# A nanobody against a PemK/MazF family toxin

The starting design was a nanobody whose three binding loops, CDR1, CDR2 and CDR3, lay against a type II toxin-antitoxin system PemK/MazF family toxin from Methanomicrobiaceae. All structures and outcomes described here are model predictions, and experiments might show otherwise. Residues are numbered sequentially along each chain, not by an antibody scheme.

Target sequence: MVQAGDVVLASGLFPGDRKVRPAVVISGEDPEVILVCPVSSKQPSGAAWVAVDLHDFAEGGLDFFAESYVNLSHRCRIRPSALVGKRKGRLSAETTLAICRYVEEGE

Starting nanobody: QVQLQESGGGLVQAGGSLRLSCAVSGSEIWRFDMDWYRQAPGKQRELVASLSYSARTNYADSVKGRFTITRDNAKNTVYLQMNSLKPEDTAVYYCHAKRAFGSPSDDEYEYWGQGTQVTVSS

Backbone model:
């Protein structure tokens, strides 16, 4: 039930890292593979990013009141089993389209 | 090189309307939060209207209901429609762009136009 623009919590976003971290879903069309970009509270070094905050959410997103950064250079393929808990929110259609356009065109 | 060029200013009677344009070159406007600011003589520059990359708008209280910010991505242009103009709207209006998407290769994140004069006579 994930789709592009969903904000989820997931494990396994970085090698050797067990931490659960937020991520934006880029694609969820394949039922076995979800493409996501991690979200952090700090601008990622050496990477492309987009800033998001609560105002970019169409639904939910209360945990993202302060500005957060989607790491557009770190694109993770994860299984649905890596998702933790409930979806945290869904970005607006406009924010989702802008992110997906960037990912498709590259940096 | 990202550049912003305003146009559409001029002299107008109170109660009239103007539409300002801001043409952006050197990059695509969907990558930016776009704003209009204004500065009257002897006053500090103030935010008038903002349009985020995700199409969220915000307006100064003094212009709500009278001004509308829009964009046309195909023309790479942002507009400010100003209706019911008042003498206190007299100012130089500036287009402003701030990158919503950043990368390691970007060394500038904000851009300003040179401004266009709006004069509202009573």

CDR3 ran along the target's strand from Trp49 to Val52 and set Phe101 between that strand and the helix bearing Ala98 and Tyr102. CDR1 met the same helix through Trp30 and Arg31. CDR2 placed Tyr53 against the target's Val50, Thr95 and Ala98, near an acidic rim formed by Asp56 and Glu94. Each trial made one substitution in the best design so far, called the incumbent.

## CDR3 between strand and helix

The first trial was F101M. The binder's Phe101 had rested against the target's Val50, Leu72, Ala98, Ile99 and Tyr102. The substitution was predicted to help binding greatly, and the variant became the incumbent. Met101 kept only Val50, Ala98 and Tyr102, and the binder's Trp30 lost some helix contacts, but CDR3 gained hydrogen bonds from the Ala100 and Gly102 backbone and a salt bridge from Lys98 to the target's Glu67. A flexible methionine may have let the loop settle better than a rigid ring did.

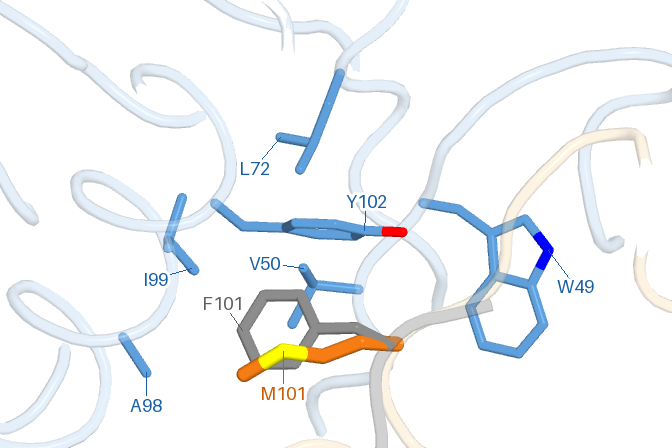
F101M beside target Val50, Leu72, Ala98 and Tyr102, with the old side chain gray, the new one orange and target residues blue. In every panel, a dashed line is a polar contact in that particular model; some don't hold up in repeat predictions, and the text doesn't count them.

S103D replaced a serine that only grazed the target's Ala47, Ala48 and Tyr102. Under this substitution, predicted affinity fell steeply. Asp103 touched Ala48, while the binder's Met101 and Gly102 both lost contact with the target's Tyr102. A carboxylate was probably costly beside this largely nonpolar surface.

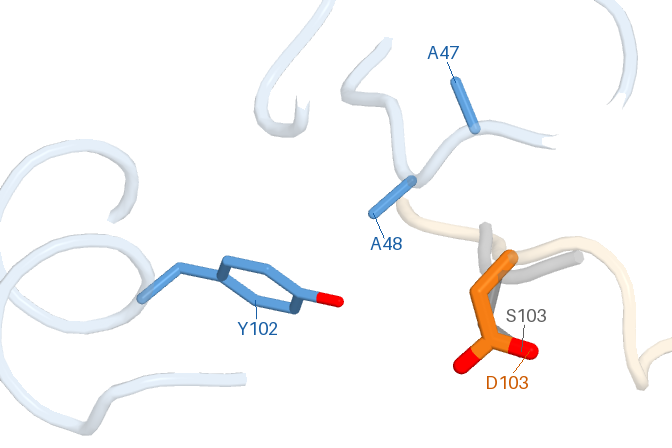
S103D with target Ala47, Ala48 and Tyr102.

## CDR2 and CDR1 along the helix

Y53L removed a tyrosine that lay against the target's Val50 and Ala98 and hydrogen-bonded to the backbone of Ala51. The model's verdict was a far worse binder. Leu53 reached only Thr95, and the neighboring Ser54 came away from the target's Glu94 and Thr95. Leucine apparently lacked both the reach and the hydroxyl to link helix and strand.

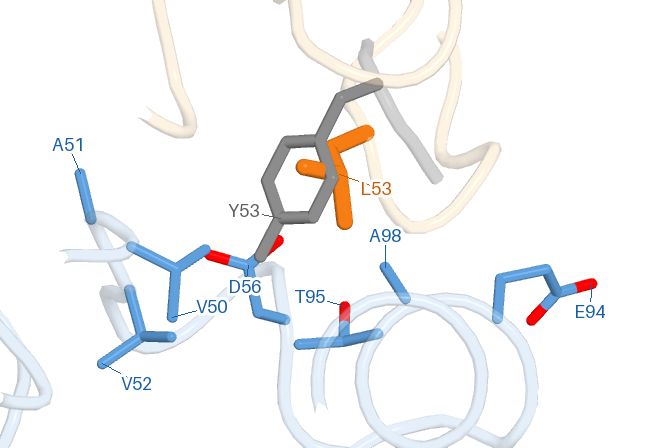
Y53L with target Val50, Ala51, Thr95 and Ala98.

R31N changed the CDR1 arginine that formed a salt bridge with the target's Glu105. For this variant, computed binding strength shrank sharply. The model could not place it reliably, so its contacts are unknown, though a short, neutral asparagine could not have supplied that charge pair.

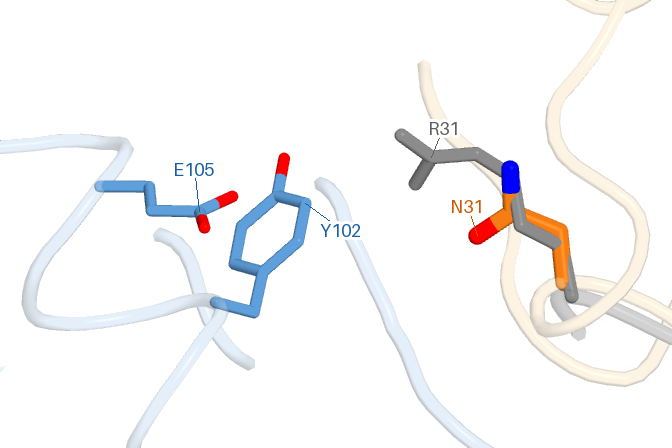
R31N with target Tyr102 and Glu105.

## CDR3 beside the target's Trp49

R99I altered an arginine that just brushed the target's Trp49. With it, the modelled complex seemed much more loosely bound. Ile99 brushed Trp49 just as lightly, but the binder's Arg31 lost its salt bridge and Gly102 lost its hydrogen bond to the target's Tyr102. Arg99 may have supported the loops indirectly, as its own contact explains little.

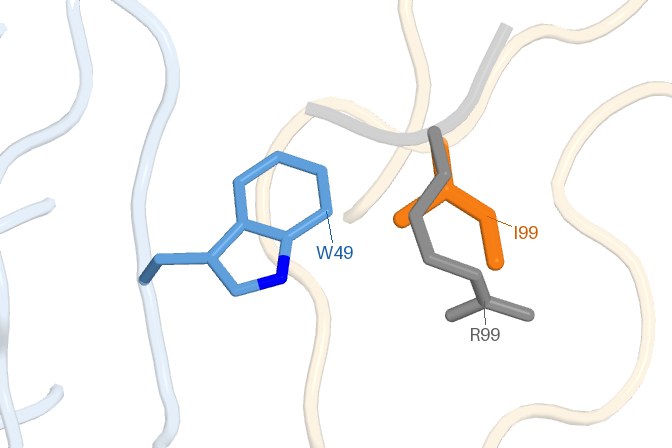
R99I with target Trp49.

G102I added a side chain to a glycine whose backbone hydrogen-bonded to the target's Tyr102 and to the backbone of Trp49. This was predicted to help binding, and the variant became the incumbent. Ile102 kept the backbone bond to Trp49 and also leaned on that residue, while the binder's Trp30 regained the target's Arg101 and Tyr102. The added nonpolar contact probably outweighed the losses, which included the bonds from the binder's Lys98 and Ala100.

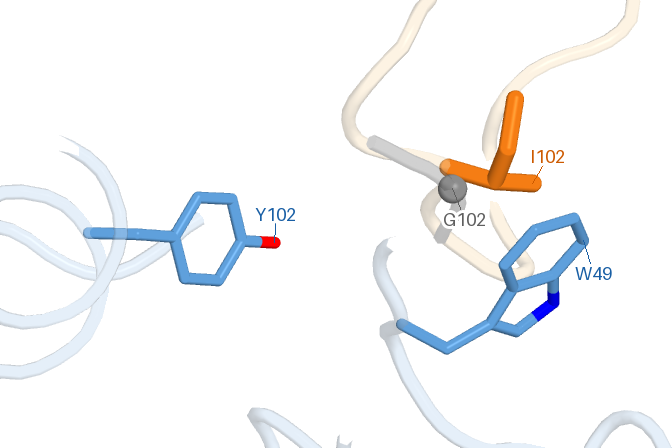
G102I with target Trp49 and Tyr102.

## CDR2 and CDR3 on either side of the strand

S54L replaced a serine that hydrogen-bonded to the target's Asp56 and touched Thr95. Predicted affinity moved far downward. Leu54 met Glu94 and Thr95 but could make no side-chain hydrogen bond, and the binder's Tyr53 and Ala55 both lost contacts. The larger group probably crowded its neighbors out of place.

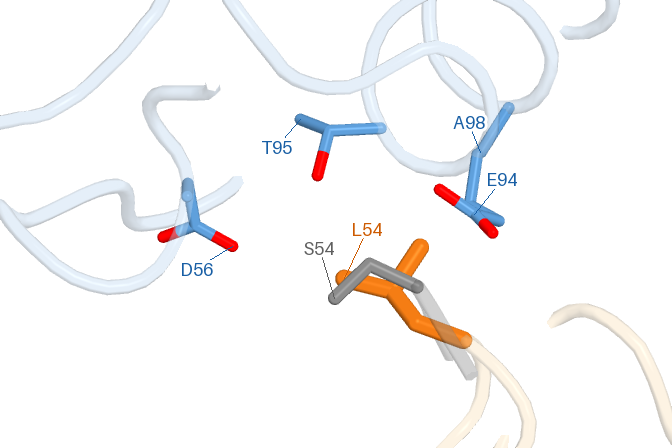
S54L with target Asp56, Glu94 and Thr95.

Y53K returned to the tyrosine, then touching the target's Val50, Thr95 and Ala98 and bonded to the Ala51 backbone. The prediction was a much poorer binder. No dependable arrangement emerged for it, but a flexible, charged lysine was plausibly a poor stand-in for a ring on this mostly nonpolar patch.

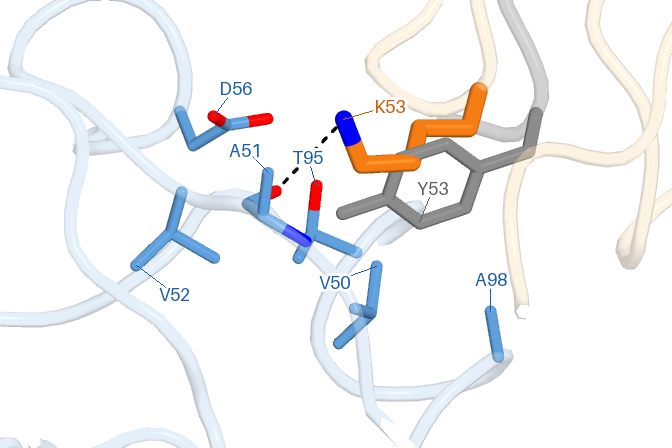
Y53K with target Val50, Ala51, Thr95 and Ala98.

I102L exchanged the isoleucine lying against the target's Trp49 for its isomer. For this variant, modelled binding strength shrank. Leu102 made the same contacts, although the binder's Tyr53 lost its bond to the target's Ala51, and Pro104 left the target's Ala48. Isoleucine branches next to the backbone and favors an extended chain, which may have suited pairing with the strand.

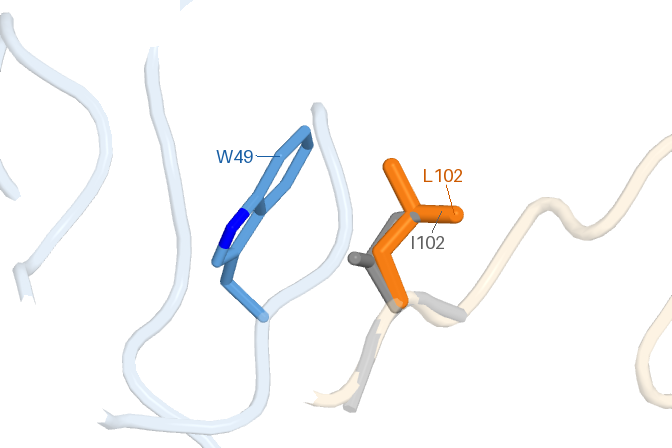
I102L with target Trp49.

A55P changed an alanine resting against the target's Glu94. In the prediction, the complex seemed more loosely bound. Pro55 still touched Glu94, but the binder's Ser54 lost the target's Thr95, suggesting that proline's constrained backbone had shifted the turn.

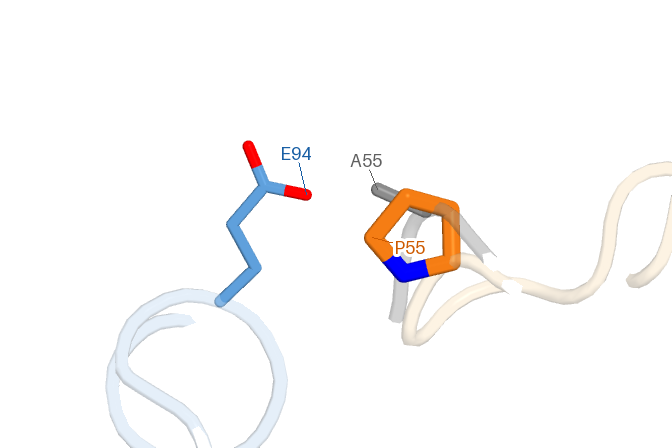
A55P with target Glu94.

Y53R again replaced the tyrosine spanning the target's Val50, Ala51, Thr95 and Ala98. It was predicted to hurt binding badly. Arg53 kept Val50 and the Ala51 bond, and added a salt bridge to Asp56 and a hydrogen bond to Thr95. However, it left Ala98, and the binder's Ser54 lost Asp56 and Thr95. With leucine and lysine also faring poorly, the aromatic ring seemed worth more here than new polar contacts.

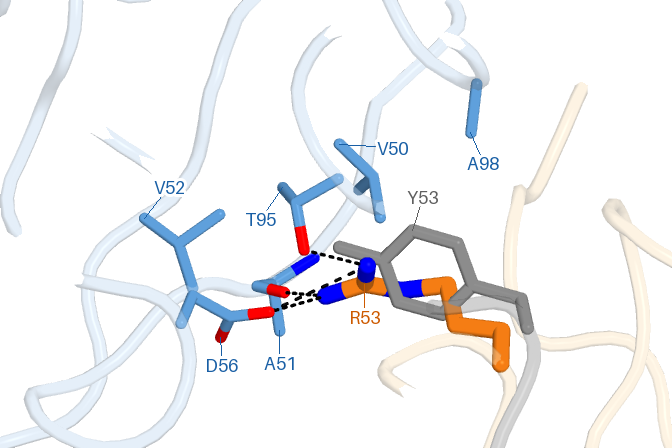
Y53R with target Val50, Ala51, Asp56, Thr95 and Ala98.

I102Y put a ring in place of the isoleucine that paired with and leaned on the target's Trp49. Under this substitution, computed affinity declined. The new tyrosine kept both interactions, and the only loss was between the binder's Arg31 and the target's Tyr102. The contacts say little about why, but the result fitted a preference for isoleucine's branching.

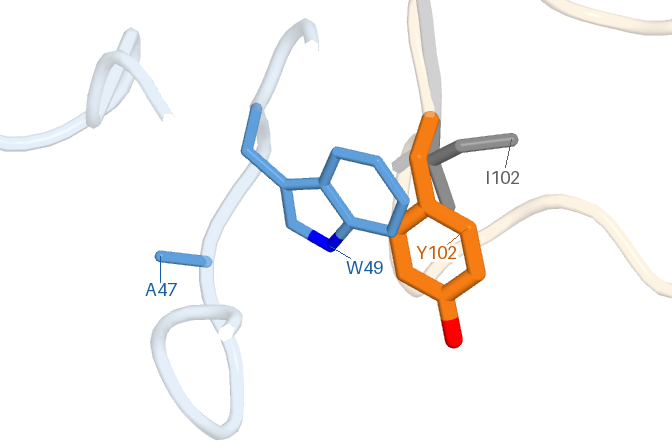
I102Y with target Ala47 and Trp49.

## The target's C-terminal end and the interface rim

D106Y changed a CDR3 aspartate that had no lasting contact with the target. The model gave a better binder, which became the incumbent. Tyr106 lay against the target's terminal Glu107, and the binder's Ser103 gained the target's Ala48, although Tyr53 lost its backbone bond to the target's Ala51. The gain could have come from the new contact, from removing a negative charge near an acidic tail, or from both.

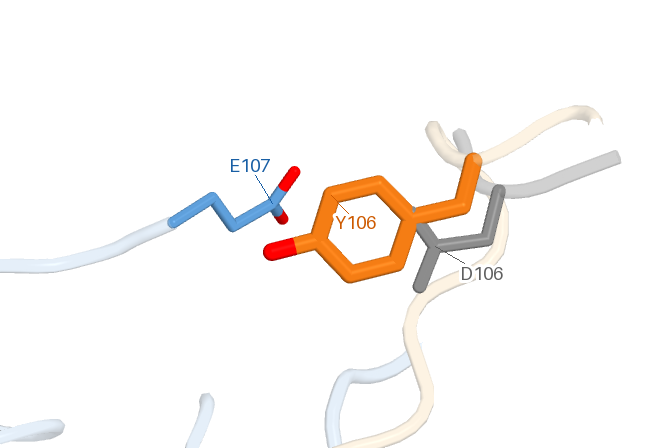
D106Y with target Glu107.

W30F reduced the CDR1 tryptophan that covered the target's Arg101 and Tyr102. Predicted binding strength shrank. Phe30 touched Leu97, Ala98 and Arg101 but no longer Tyr102. The binder's Glu28 gained a salt bridge to Arg101, but its Arg31 lost a bond to the backbone of the target's Gly106, and framework Arg71 lost its salt bridge to the target's Glu94. The smaller, wholly nonpolar ring may have seated the binder differently.

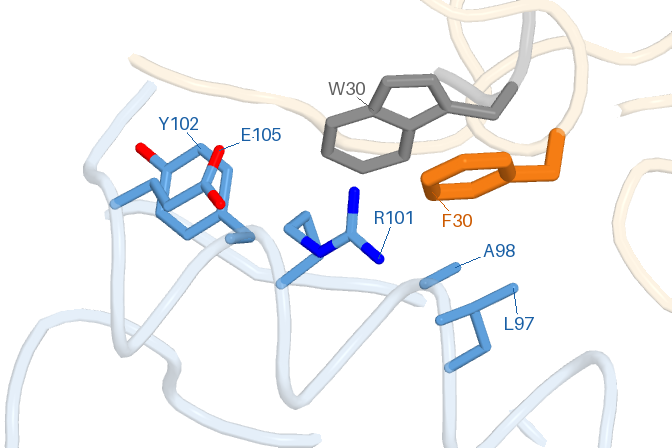
W30F with target Leu97, Ala98, Arg101 and Tyr102.

S54Y enlarged the serine that now sat against the target's Glu94 and Thr95. The modelled complex seemed far more loosely bound. Tyr54 touched His55, Asp56 and Thr95 but not Glu94. As with leucine, bulk appeared to fit poorly along this rim, even when it found new surface.

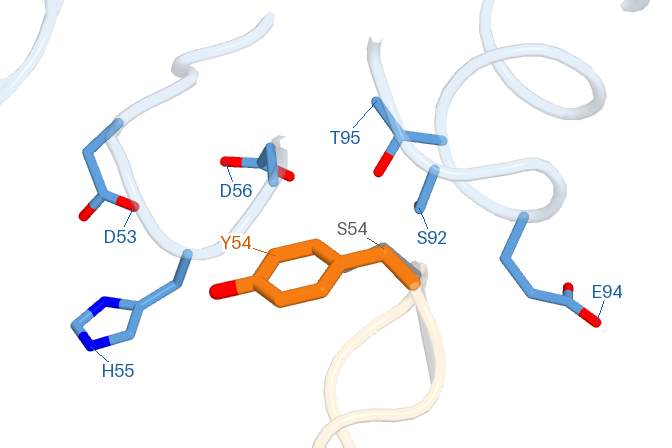
S54Y with target His55, Asp56, Glu94 and Thr95.

E28K reversed the charge of a CDR1 glutamate lying close to the target's like-charged Glu105. The substitution was predicted to hurt binding. Lys28 found no stable partner, so the apparent repulsion disappeared without a salt bridge taking its place. The contacts do not explain the decline.

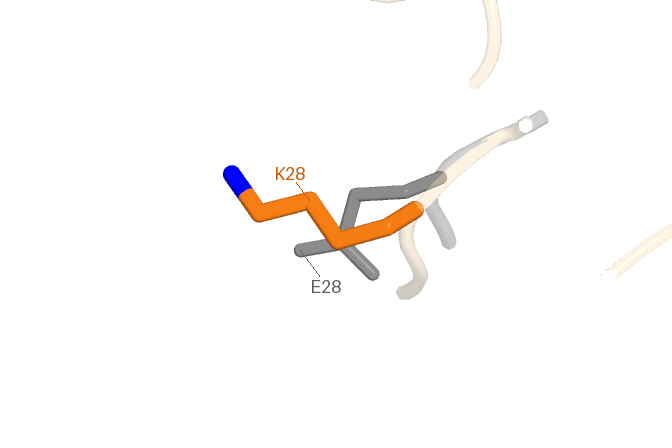
E28K, with no target residue near enough to be drawn.

P104M replaced the CDR3 proline nestled against the target's Gly46 and Ala47. Computed affinity dropped steeply. Met104 made no persistent contact, suggesting that proline's compact ring had both fitted this shallow surface and held the loop's shape.

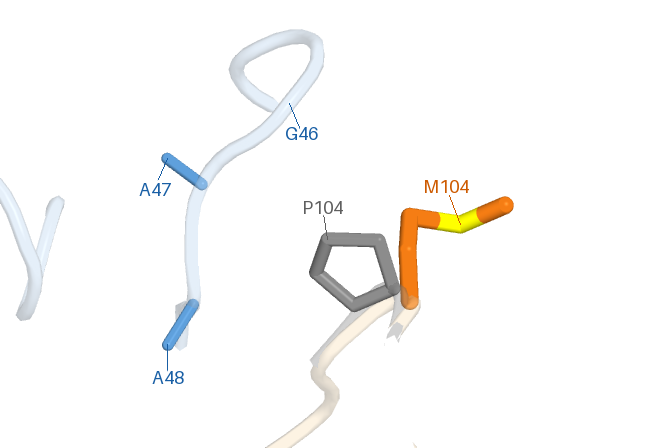
P104M with target Gly46, Ala47 and Ala48.

W30Y revisited the tryptophan over the target's Arg101 and Tyr102. The prediction showed essentially no change in binding, and the incumbent stayed. Tyr30 kept both contacts, added Ala98 and hydrogen-bonded to Glu105. Set beside phenylalanine, this suggested that the site favored a ring carrying a hydrogen-bond donor.

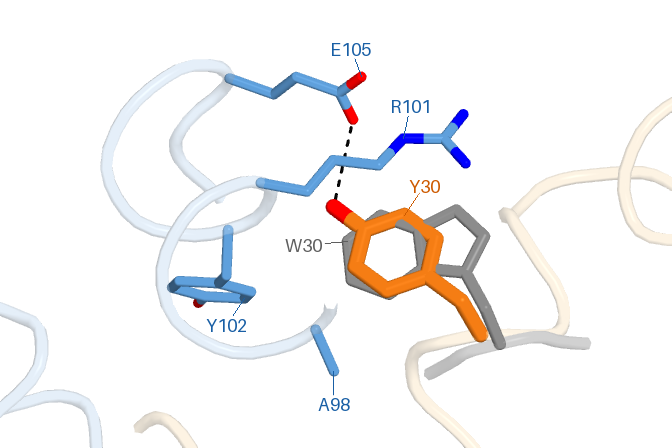
W30Y with target Ala98, Arg101, Tyr102 and Glu105.

## The interface as a whole

The best design carried F101M/G102I/D106Y, all in CDR3. It was predicted to bind far better than the starting nanobody, and its interface was modelled with confidence.

Final nanobody: QVQLQESGGGLVQAGGSLRLSCAVSGSEIWRFDMDWYRQAPGKQRELVASLSYSARTNYADSVKGRFTITRDNAKNTVYLQMNSLKPEDTAVYYCHAKRAMISPSYDEYEYWGQGTQVTVSS

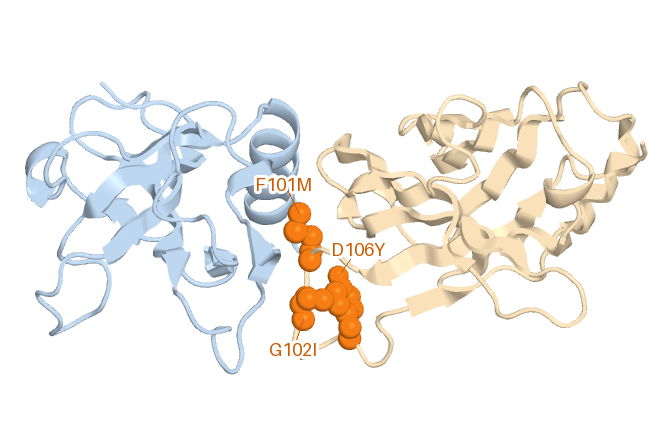
The final complex, with the target pale blue, the binder pale orange and the side chains that differ from the start as orange spheres.

The predictions favored a nonpolar center, with a flexible methionine at binder position 101 against the target's Val50, Leu72, Ala98 and Tyr102, and isoleucine at 102 on the target's Trp49. They favored tyrosine at binder position 53 between strand and helix, and tryptophan or tyrosine at 30 over the target's Arg101 and Tyr102. Near the target's acidic tail, they preferred the binder's Arg31 and Tyr106, both of which touched Glu107 in the final complex.

Around that center, the predictions favored keeping the binder's small Ser54 and Ala55, its rigid Pro104, and also Arg99 and Glu28, despite their unpromising contacts. They disfavored leucine or a positive charge at 53, bulk at 54, proline at 55 and a negative charge at 103.